Researcher: The target is a Lactococcus glyoxalase: MSTQLYVENVALERRFFSAIGFTEIAFQEVEGSETVTFAPDNKGNALLQIWDIQFIRAVSPEVAENKPSLLFTVDDIGEWHDRVEALGGFTSELETLGDKQTFNFQTPNGCFFAFMEN

The starting binder is a nanobody, numbered sequentially along its chain: EVQLLESGGGEVQPGGSLRLSCAASGFTISDNNMSWYRQAPGKQREWVSTIRPKGRKIYAESVKGRFTISRDNAKNTLYLQMSSLRAEDTAVYYCAKLSYYVSDSGKPTADEYWGQGTLVTVKP

Folding the sequences together gives this model.
């Protein structure tokens, strides 16, 4: 499964997700627009593809304003929290939901997502 | 204006030690998150360690107990003391000043400064 994320600045989102530890599996140019694909867990089949929202508004306007709500499940959530927090943007404290730790963060394009421990 | 210059890399035997230095200019290191990253041949660059302005030190699990990040604020210099080195620690090590955030005007924003890197080779 591949989640499609539309943002104003693909290059910054690409560098942000690379810096926190996502695996980049593809970087492509489609009709003058750059797109990047990550595997957040390189052992799983889930993919995250990031597009320029202006391009998507031009070619597929009916979906351009869809905003995914993403929860990334990871091992070693404390290390993920440390890496995200070191980059200076919004990062919540680790909290417990049920029997699992979780935290929220904001990307440089302003998306709010979460990590949760496996 | 902002410059980061790494030094201290070299060849070392397994179990050996090295100290990396990063001389910073154009900003005050104690006011910023300062990080070490590394990139082994054929791999993506990975986070190693960060020291925060108030002094909290954080480490990747793969280096905990073996590496120590520190700084000398008078010299505006960041350090990475590496001990118990293993073959898998072979990489180019980069000093970095990174932050990614939404600006006050709502725009995607980053500070992104990297050194040129210093090579650490742990012999097989």
């Amino acid at each position: 499964m591949s989640t499609q994320l539309y943002v104003e600045n693909v290059a910054l989102e690409r560098r942000f997700f690379s810096a926190i530890g996502f695996t980049e599996i593809a970087f492509q140019e489609v009709e003058g627009s750059e797109t990047v694909t990550f595997a957040p867990d390189n052992k799983g089949n889930a993919l995250l593809q990031i597009w320029d929202i202006q391009f998507i508004r031009a070619v597929s306007p009916e979906v351009a304003e869809n905003k995914p709500s993403l929860l990334f499940t990871v091992d070693d959530i404390g290390e993920w929290h440390d890496r995200v927090e070191a980059l200076g943007g919004f990062t919540s404290e680790l909290e417990t939901l049920g029997d699992k730790q979780t935290f929220n963060f904001q990307t440089p394009n302003g998306c709010f997502f979460a990590f949760m421990e496996n | 204006e902002v410059q980061l210059l790494e030094s201290g890399g070299g060849e070392v035997q397994p179990g050996g030690s090295l100290r990396l230095s990063c001389a910073a200019s154009g900003f005050t290191i104690s006011d910023n998150n300062m990080s070490w990253y590394r990139q082994a041949p054929g791999k993506q660059r990975e986070w190693v360690s960060t020291i925060r302005p108030k002094g909290r030190k954080i480490y990747a699990e793969s280096v905990k107990g073996r590496f120590t990040i520190s700084r000398d604020n008078a010299k505006n210099t960041l350090y990475l003391q590496m001990s118990s080195l293993r073959a898998e620690d072979t990489a180019v090590y980069y000093c970095a000043k990174l932050s990614y955030y939404v600006s006050d005007s709502g725009k995607p924003t980053a500070d992104e400064y990297w050194g040129q890197g210093t090579l650490v080779t742990v012999k097989p």

Where does it sit?

Modeller: The structures and binding effects here all come from computation, not measurement. The nanobody covers two helical stretches of the target and nearby loops. Its CDR2 faces target Asp82, Glu85 and Ala86, while CDR3 lies across target Leu12, Arg15, Phe16, Leu87 and Pro108. Both chains have a Pro108.

Researcher: Binder Arg52, in CDR2, rests against target Glu85 and forms a salt bridge with it. How is R52K expected to bind relative to the start?

Modeller: Likely better, so it becomes the current lead. Lysine keeps both interactions. Binder Trp47 gains contact with target Asp82, and binder Tyr100 with target Leu12, while binder Tyr37 loses its hydrogen bond to the target Ala19 backbone and the two Pro108 residues separate. A slimmer cation may let the interface settle differently, though the contacts give no clear cause.

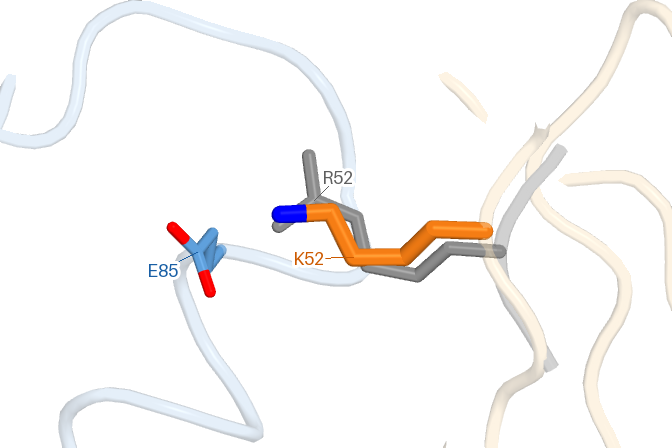
R52K beside target Glu85, with the old side chain gray, the new one orange and target residues blue. Each close-up shows one of several predicted models, with close polar atoms joined by dashes; the description keeps to bonds found in a majority of the models.

Researcher: In CDR2, Ile58 lies against target Asp82. In CDR3, Ser99 grazes target Leu87 and Gly88, and Ala110 contacts target Leu12. Is I58L with S99Y and A110G an upgrade?

Modeller: Yes, a predicted upgrade, and all three join Lys52 in the current lead. Leu58 keeps the Asp82 contact, Tyr99 settles against Gly88, and Gly110 only brushes Leu12. Binder Asn33 adds a hydrogen bond to the target Glu85 backbone, and binder Trp47 reaches target Glu79. An aromatic ring may suit the exposed backbone at a glycine, but no single substitution can take the credit.

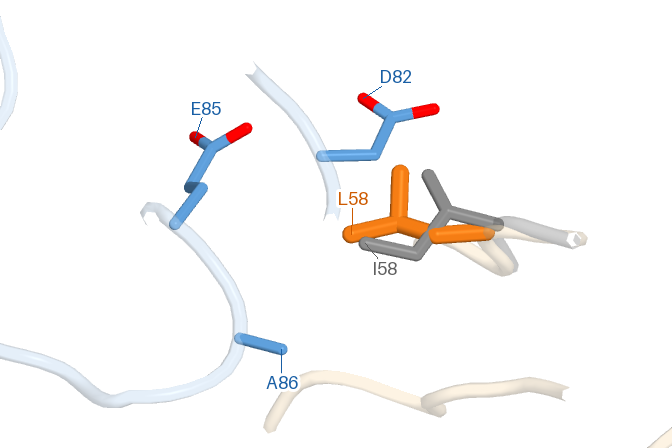
I58L with target Asp82, Glu85 and Ala86.

Researcher: Binder Arg56, in CDR2, now pairs with target Glu85. In CDR3, Pro108 contacts target Asn9 and Asn109, and Thr109 skims target Leu12 and Pro108. Would you expect R56H, P108Y and T109W together to destabilise the complex?

Modeller: Yes, likely severely, so the current lead stays. The nanobody can no longer be placed reliably. Losing a salt bridge or loading the loop with bulky rings could each contribute.

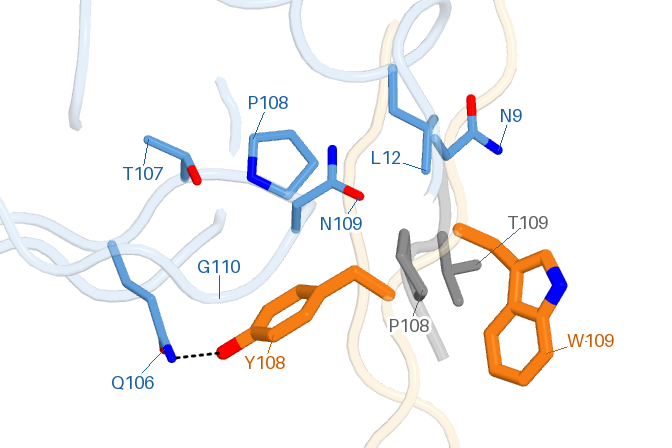
P108Y and T109W near target Asn9, Leu12, Pro108 and Asn109.

Researcher: CDR3's Tyr100 touches target Leu12, Arg15, Phe16, Leu87 and Pro108, with backbone hydrogen bonds to target Leu87 and Gly89. Binder Val102 meets target Gln106 and Pro108. Which way does affinity shift with Y100L and V102W, plus T109V?

Modeller: Downward; predicted affinity drops sharply, and the design is set aside. Leu100 loses target Leu12, Pro108 and the Gly89 bond. Trp102 lies against target Pro108, Asn109 and Gly110, and Val109 grazes Leu12. Binder Asn33 also loses its bond to target Glu85. Leucine may underfill the tyrosine's space, though this design cannot separate the substitutions.

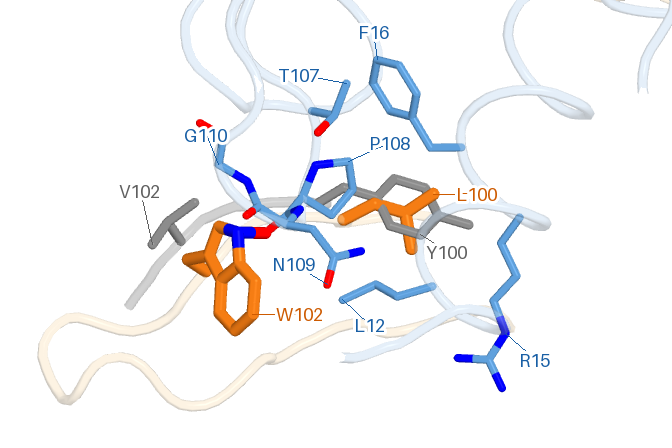
Y100L and V102W with target Leu12, Arg15, Phe16 and the loop around target Pro108.

Researcher: Take T109V alone, where the threonine only skims target Leu12 and Pro108. What is the expected outcome?

Modeller: Binding is likely comparable to the current lead, which keeps threonine. Valine makes the same glancing contacts, and the two Pro108 residues meet again. The hydroxyl seems dispensable, which points to Y100L, V102W or both as the cause of the previous drop.

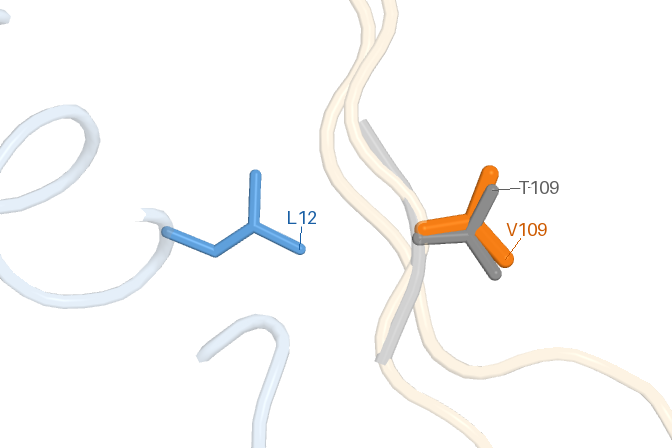
T109V beside target Leu12.

Researcher: Is T109I, at that same lightly touching position, an upgrade?

Modeller: No, it is predicted to be a sideways move and is not kept. Isoleucine still hardly reaches the target, while binder Val102 trades target Pro108 for Gly110. This position is probably too peripheral for a little extra hydrocarbon to matter.

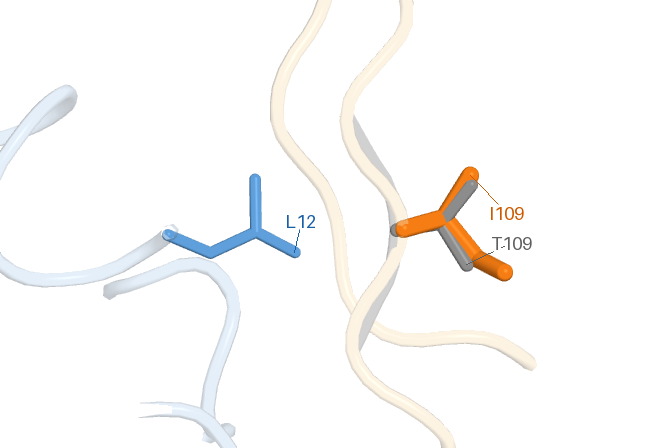
T109I beside target Leu12.

Researcher: Back to binder Tyr100, among target Leu12, Arg15, Phe16, Leu87 and Pro108. Would Y100I destabilise the complex?

Modeller: Yes, the predicted loss is large, so tyrosine stays. No dependable binding arrangement emerges, and here the position is isolated. The long aromatic side chain probably spans this largely nonpolar patch in a way that a short, branched one cannot.

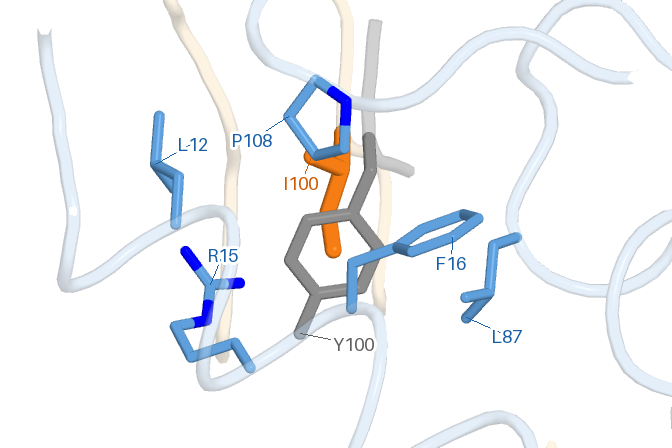
Y100I among target Leu12, Arg15, Phe16, Leu87 and Pro108.

Researcher: Binder Arg56 pairs with target Glu85, CDR3's Leu98 rests on target Leu87, and binder Pro108 meets target Asn9 and Asn109. Predict the direction for R56N, L98W and P108H together.

Modeller: Downward; affinity likely falls a long way, and none is kept. The placement is too uncertain to read contacts from. Lost charge, crowding at target Leu87 and an altered loop shape are all plausible.

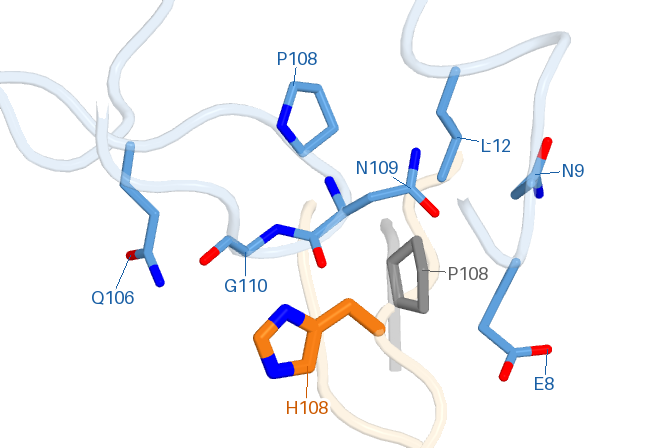
P108H near target Glu8, Asn9, Leu12 and Asn109.

Researcher: What about L98Y, V102T and P108Y? The old residues contact target Leu87, target Gln106 and Pro108, and target Asn9 and Asn109, respectively.

Modeller: Binding is likely much impaired relative to the current lead, which stands. Again there is no trustworthy placement. Like the previous design, this one puts an aromatic at binder position 98 and removes the proline, so both changes are suspects, but threonine's added polarity could also matter.

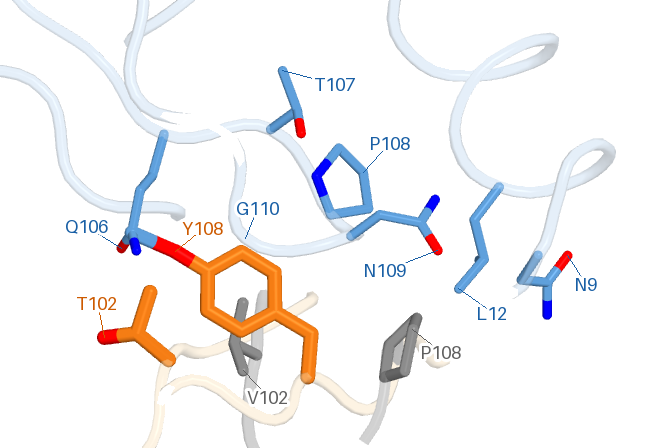
P108Y and V102T with target Asn9, Gln106, Pro108 and Asn109.

Researcher: CDR3's Glu112 lies against target Arg15 in a salt bridge. Is E112D an upgrade?

Modeller: No, it is a large predicted downgrade, so glutamate stays. The complex has no well-defined arrangement. Aspartate keeps the charge but is one methylene shorter, suggesting that the carboxylate needs glutamate's reach to engage the arginine.

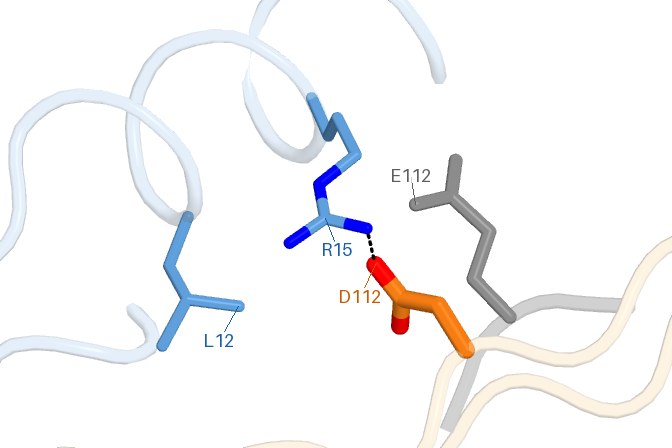
E112D with target Leu12 and Arg15.

Researcher: Ser35, in CDR1, just brushes target Ala86. Would you expect S35Y to destabilise the complex?

Modeller: Yes, likely by a wide margin, and serine is retained. The new contacts cannot be assigned with confidence. I infer that there is too little room for a ring: a light contact need not mean an empty cavity.

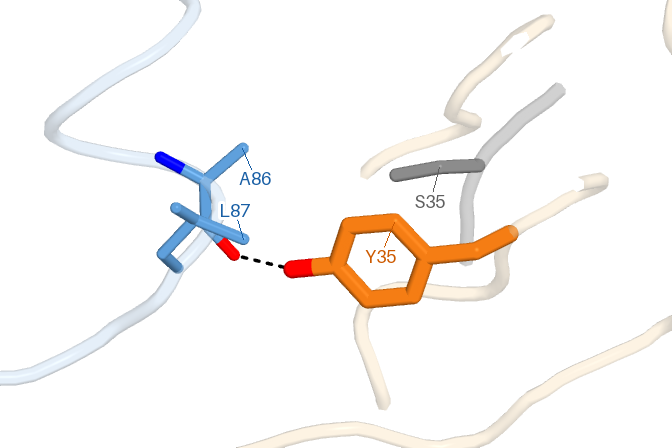
S35Y beside target Ala86 and Leu87.

Researcher: Which way does P108V alone shift affinity, given the binder proline's contacts with target Asn9 and Asn109?

Modeller: Downward; affinity likely drops steeply, so proline stays. Even this similarly sized replacement leaves the binding geometry unresolved. Proline's backbone constraint may hold CDR3 in shape, which would also fit the combined designs carrying tyrosine or histidine here.

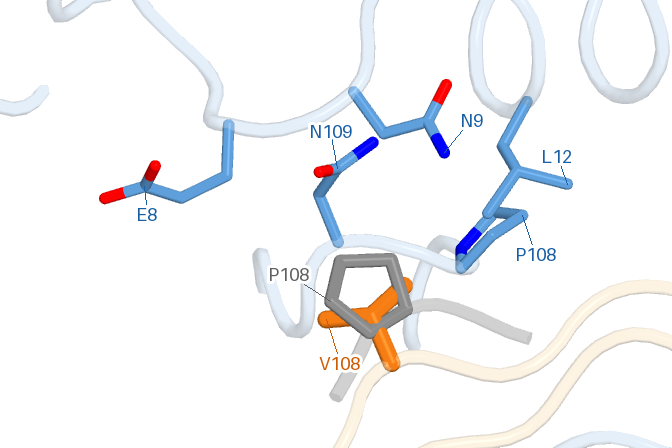
P108V near target Glu8, Asn9, Leu12, Pro108 and Asn109.

Researcher: Binder Leu58 contacts target Asp82, binder Tyr100 fills the patch around target Phe16 and Leu87, and its neighbour Tyr101 grazes target Pro108. What do you expect from L58F, Y100N and Y101F?

Modeller: Binding is likely far weaker than for the current lead, which is unchanged. No reliable complex is predicted. Small, polar asparagine probably cannot replace the ring at position 100, consistent with Y100I, although the other substitutions may contribute.

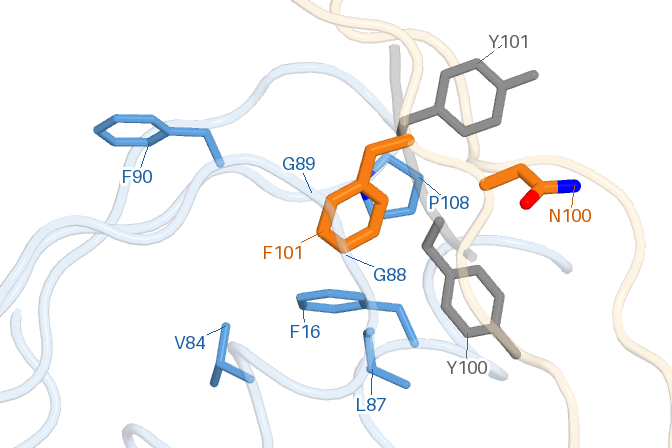
Y100N and Y101F, laid onto the earlier design's pose, with target Phe16, Leu87, Gly89 and Pro108.

Researcher: Binder Tyr99 covers target Gly88, binder Tyr101 skims target Pro108, and binder Glu112 pairs with target Arg15. Is Y99N with Y101V and E112Q an upgrade?

Modeller: No, it is modelled as a major downgrade and is dropped. Its position on the target is uncertain. Glutamine keeps glutamate's length without its charge, so a lost salt bridge is plausible, but removing two aromatic rings confounds that reading.

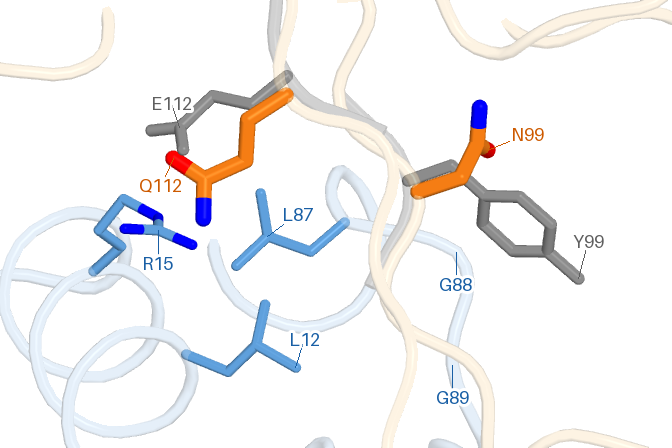
E112Q and Y99N with target Arg15, Leu87 and Gly88.

Researcher: Asn32, in CDR1, makes no consistent contact with the target. Would N32H destabilise the complex?

Modeller: No, the complex is likely stabilised, and this becomes the current lead. His32 has no persistent target contact either, so the contacts do not explain the gain. An indirect effect on CDR1's shape is possible.

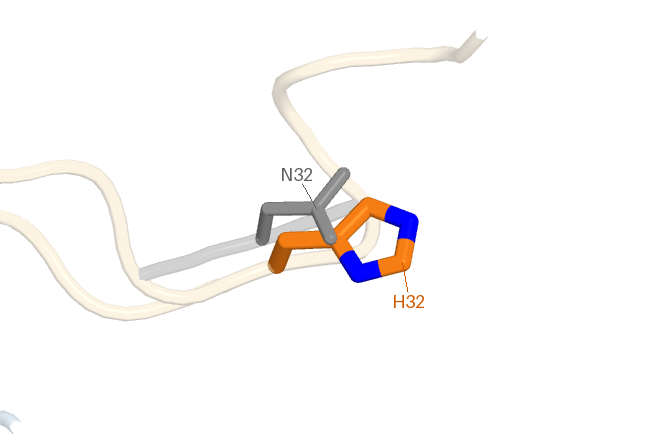
N32H, with no target residue close enough to be drawn.

Researcher: Which design is best overall?

Modeller: The one carrying N32H, R52K, I58L, S99Y and A110G. It is predicted to bind far better than the start, with a confidently modelled interface: EVQLLESGGGEVQPGGSLRLSCAASGFTISDHNMSWYRQAPGKQREWVSTIKPKGRKLYAESVKGRFTISRDNAKNTLYLQMSSLRAEDTAVYYCAKLYYYVSDSGKPTGDEYWGQGTLVTVKP

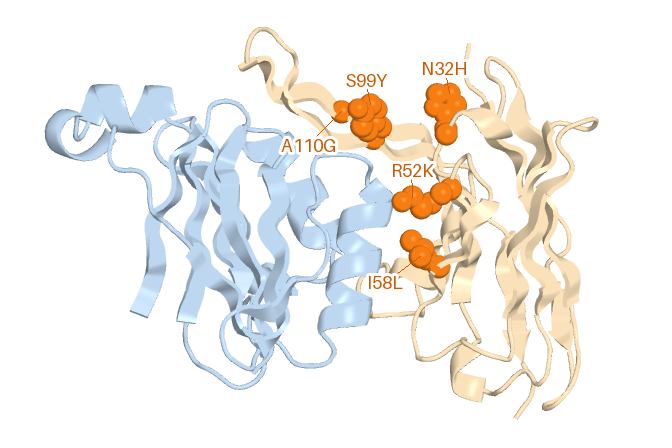
The whole final complex, with the target pale blue, the binder pale orange and side chains that differ from the start as orange spheres.

Researcher: What does this target want from a binder?

Modeller: The predictions most clearly favor three CDR3 features: tyrosine at 100 against target Leu12, Phe16, Leu87 and Pro108; proline at 108 beside target Asn9 and Asn109; and glutamate at 112 reaching target Arg15.

Around these, the favored design offers Lys52 and Arg56 to target Glu85, Leu58 and framework Trp47 to target Asp82, Leu98 to target Leu87, and Tyr99 to target Gly88. Its Asn33 hydrogen-bonds to the target backbone at Glu85 and Ala86. Of that group, only Lys52 is supported by a lone substitution. Histidine is also favored at binder position 32, while 109 accepts threonine, valine or isoleucine.

The predictions argue against a smaller, nonaromatic residue at binder position 100, replacing the proline at 108, shortening the acid at 112 or putting a bulky ring at 35. Aromatics at 98 and loss of charge at 56 or 112 also look risky, though that evidence comes only from combined substitutions.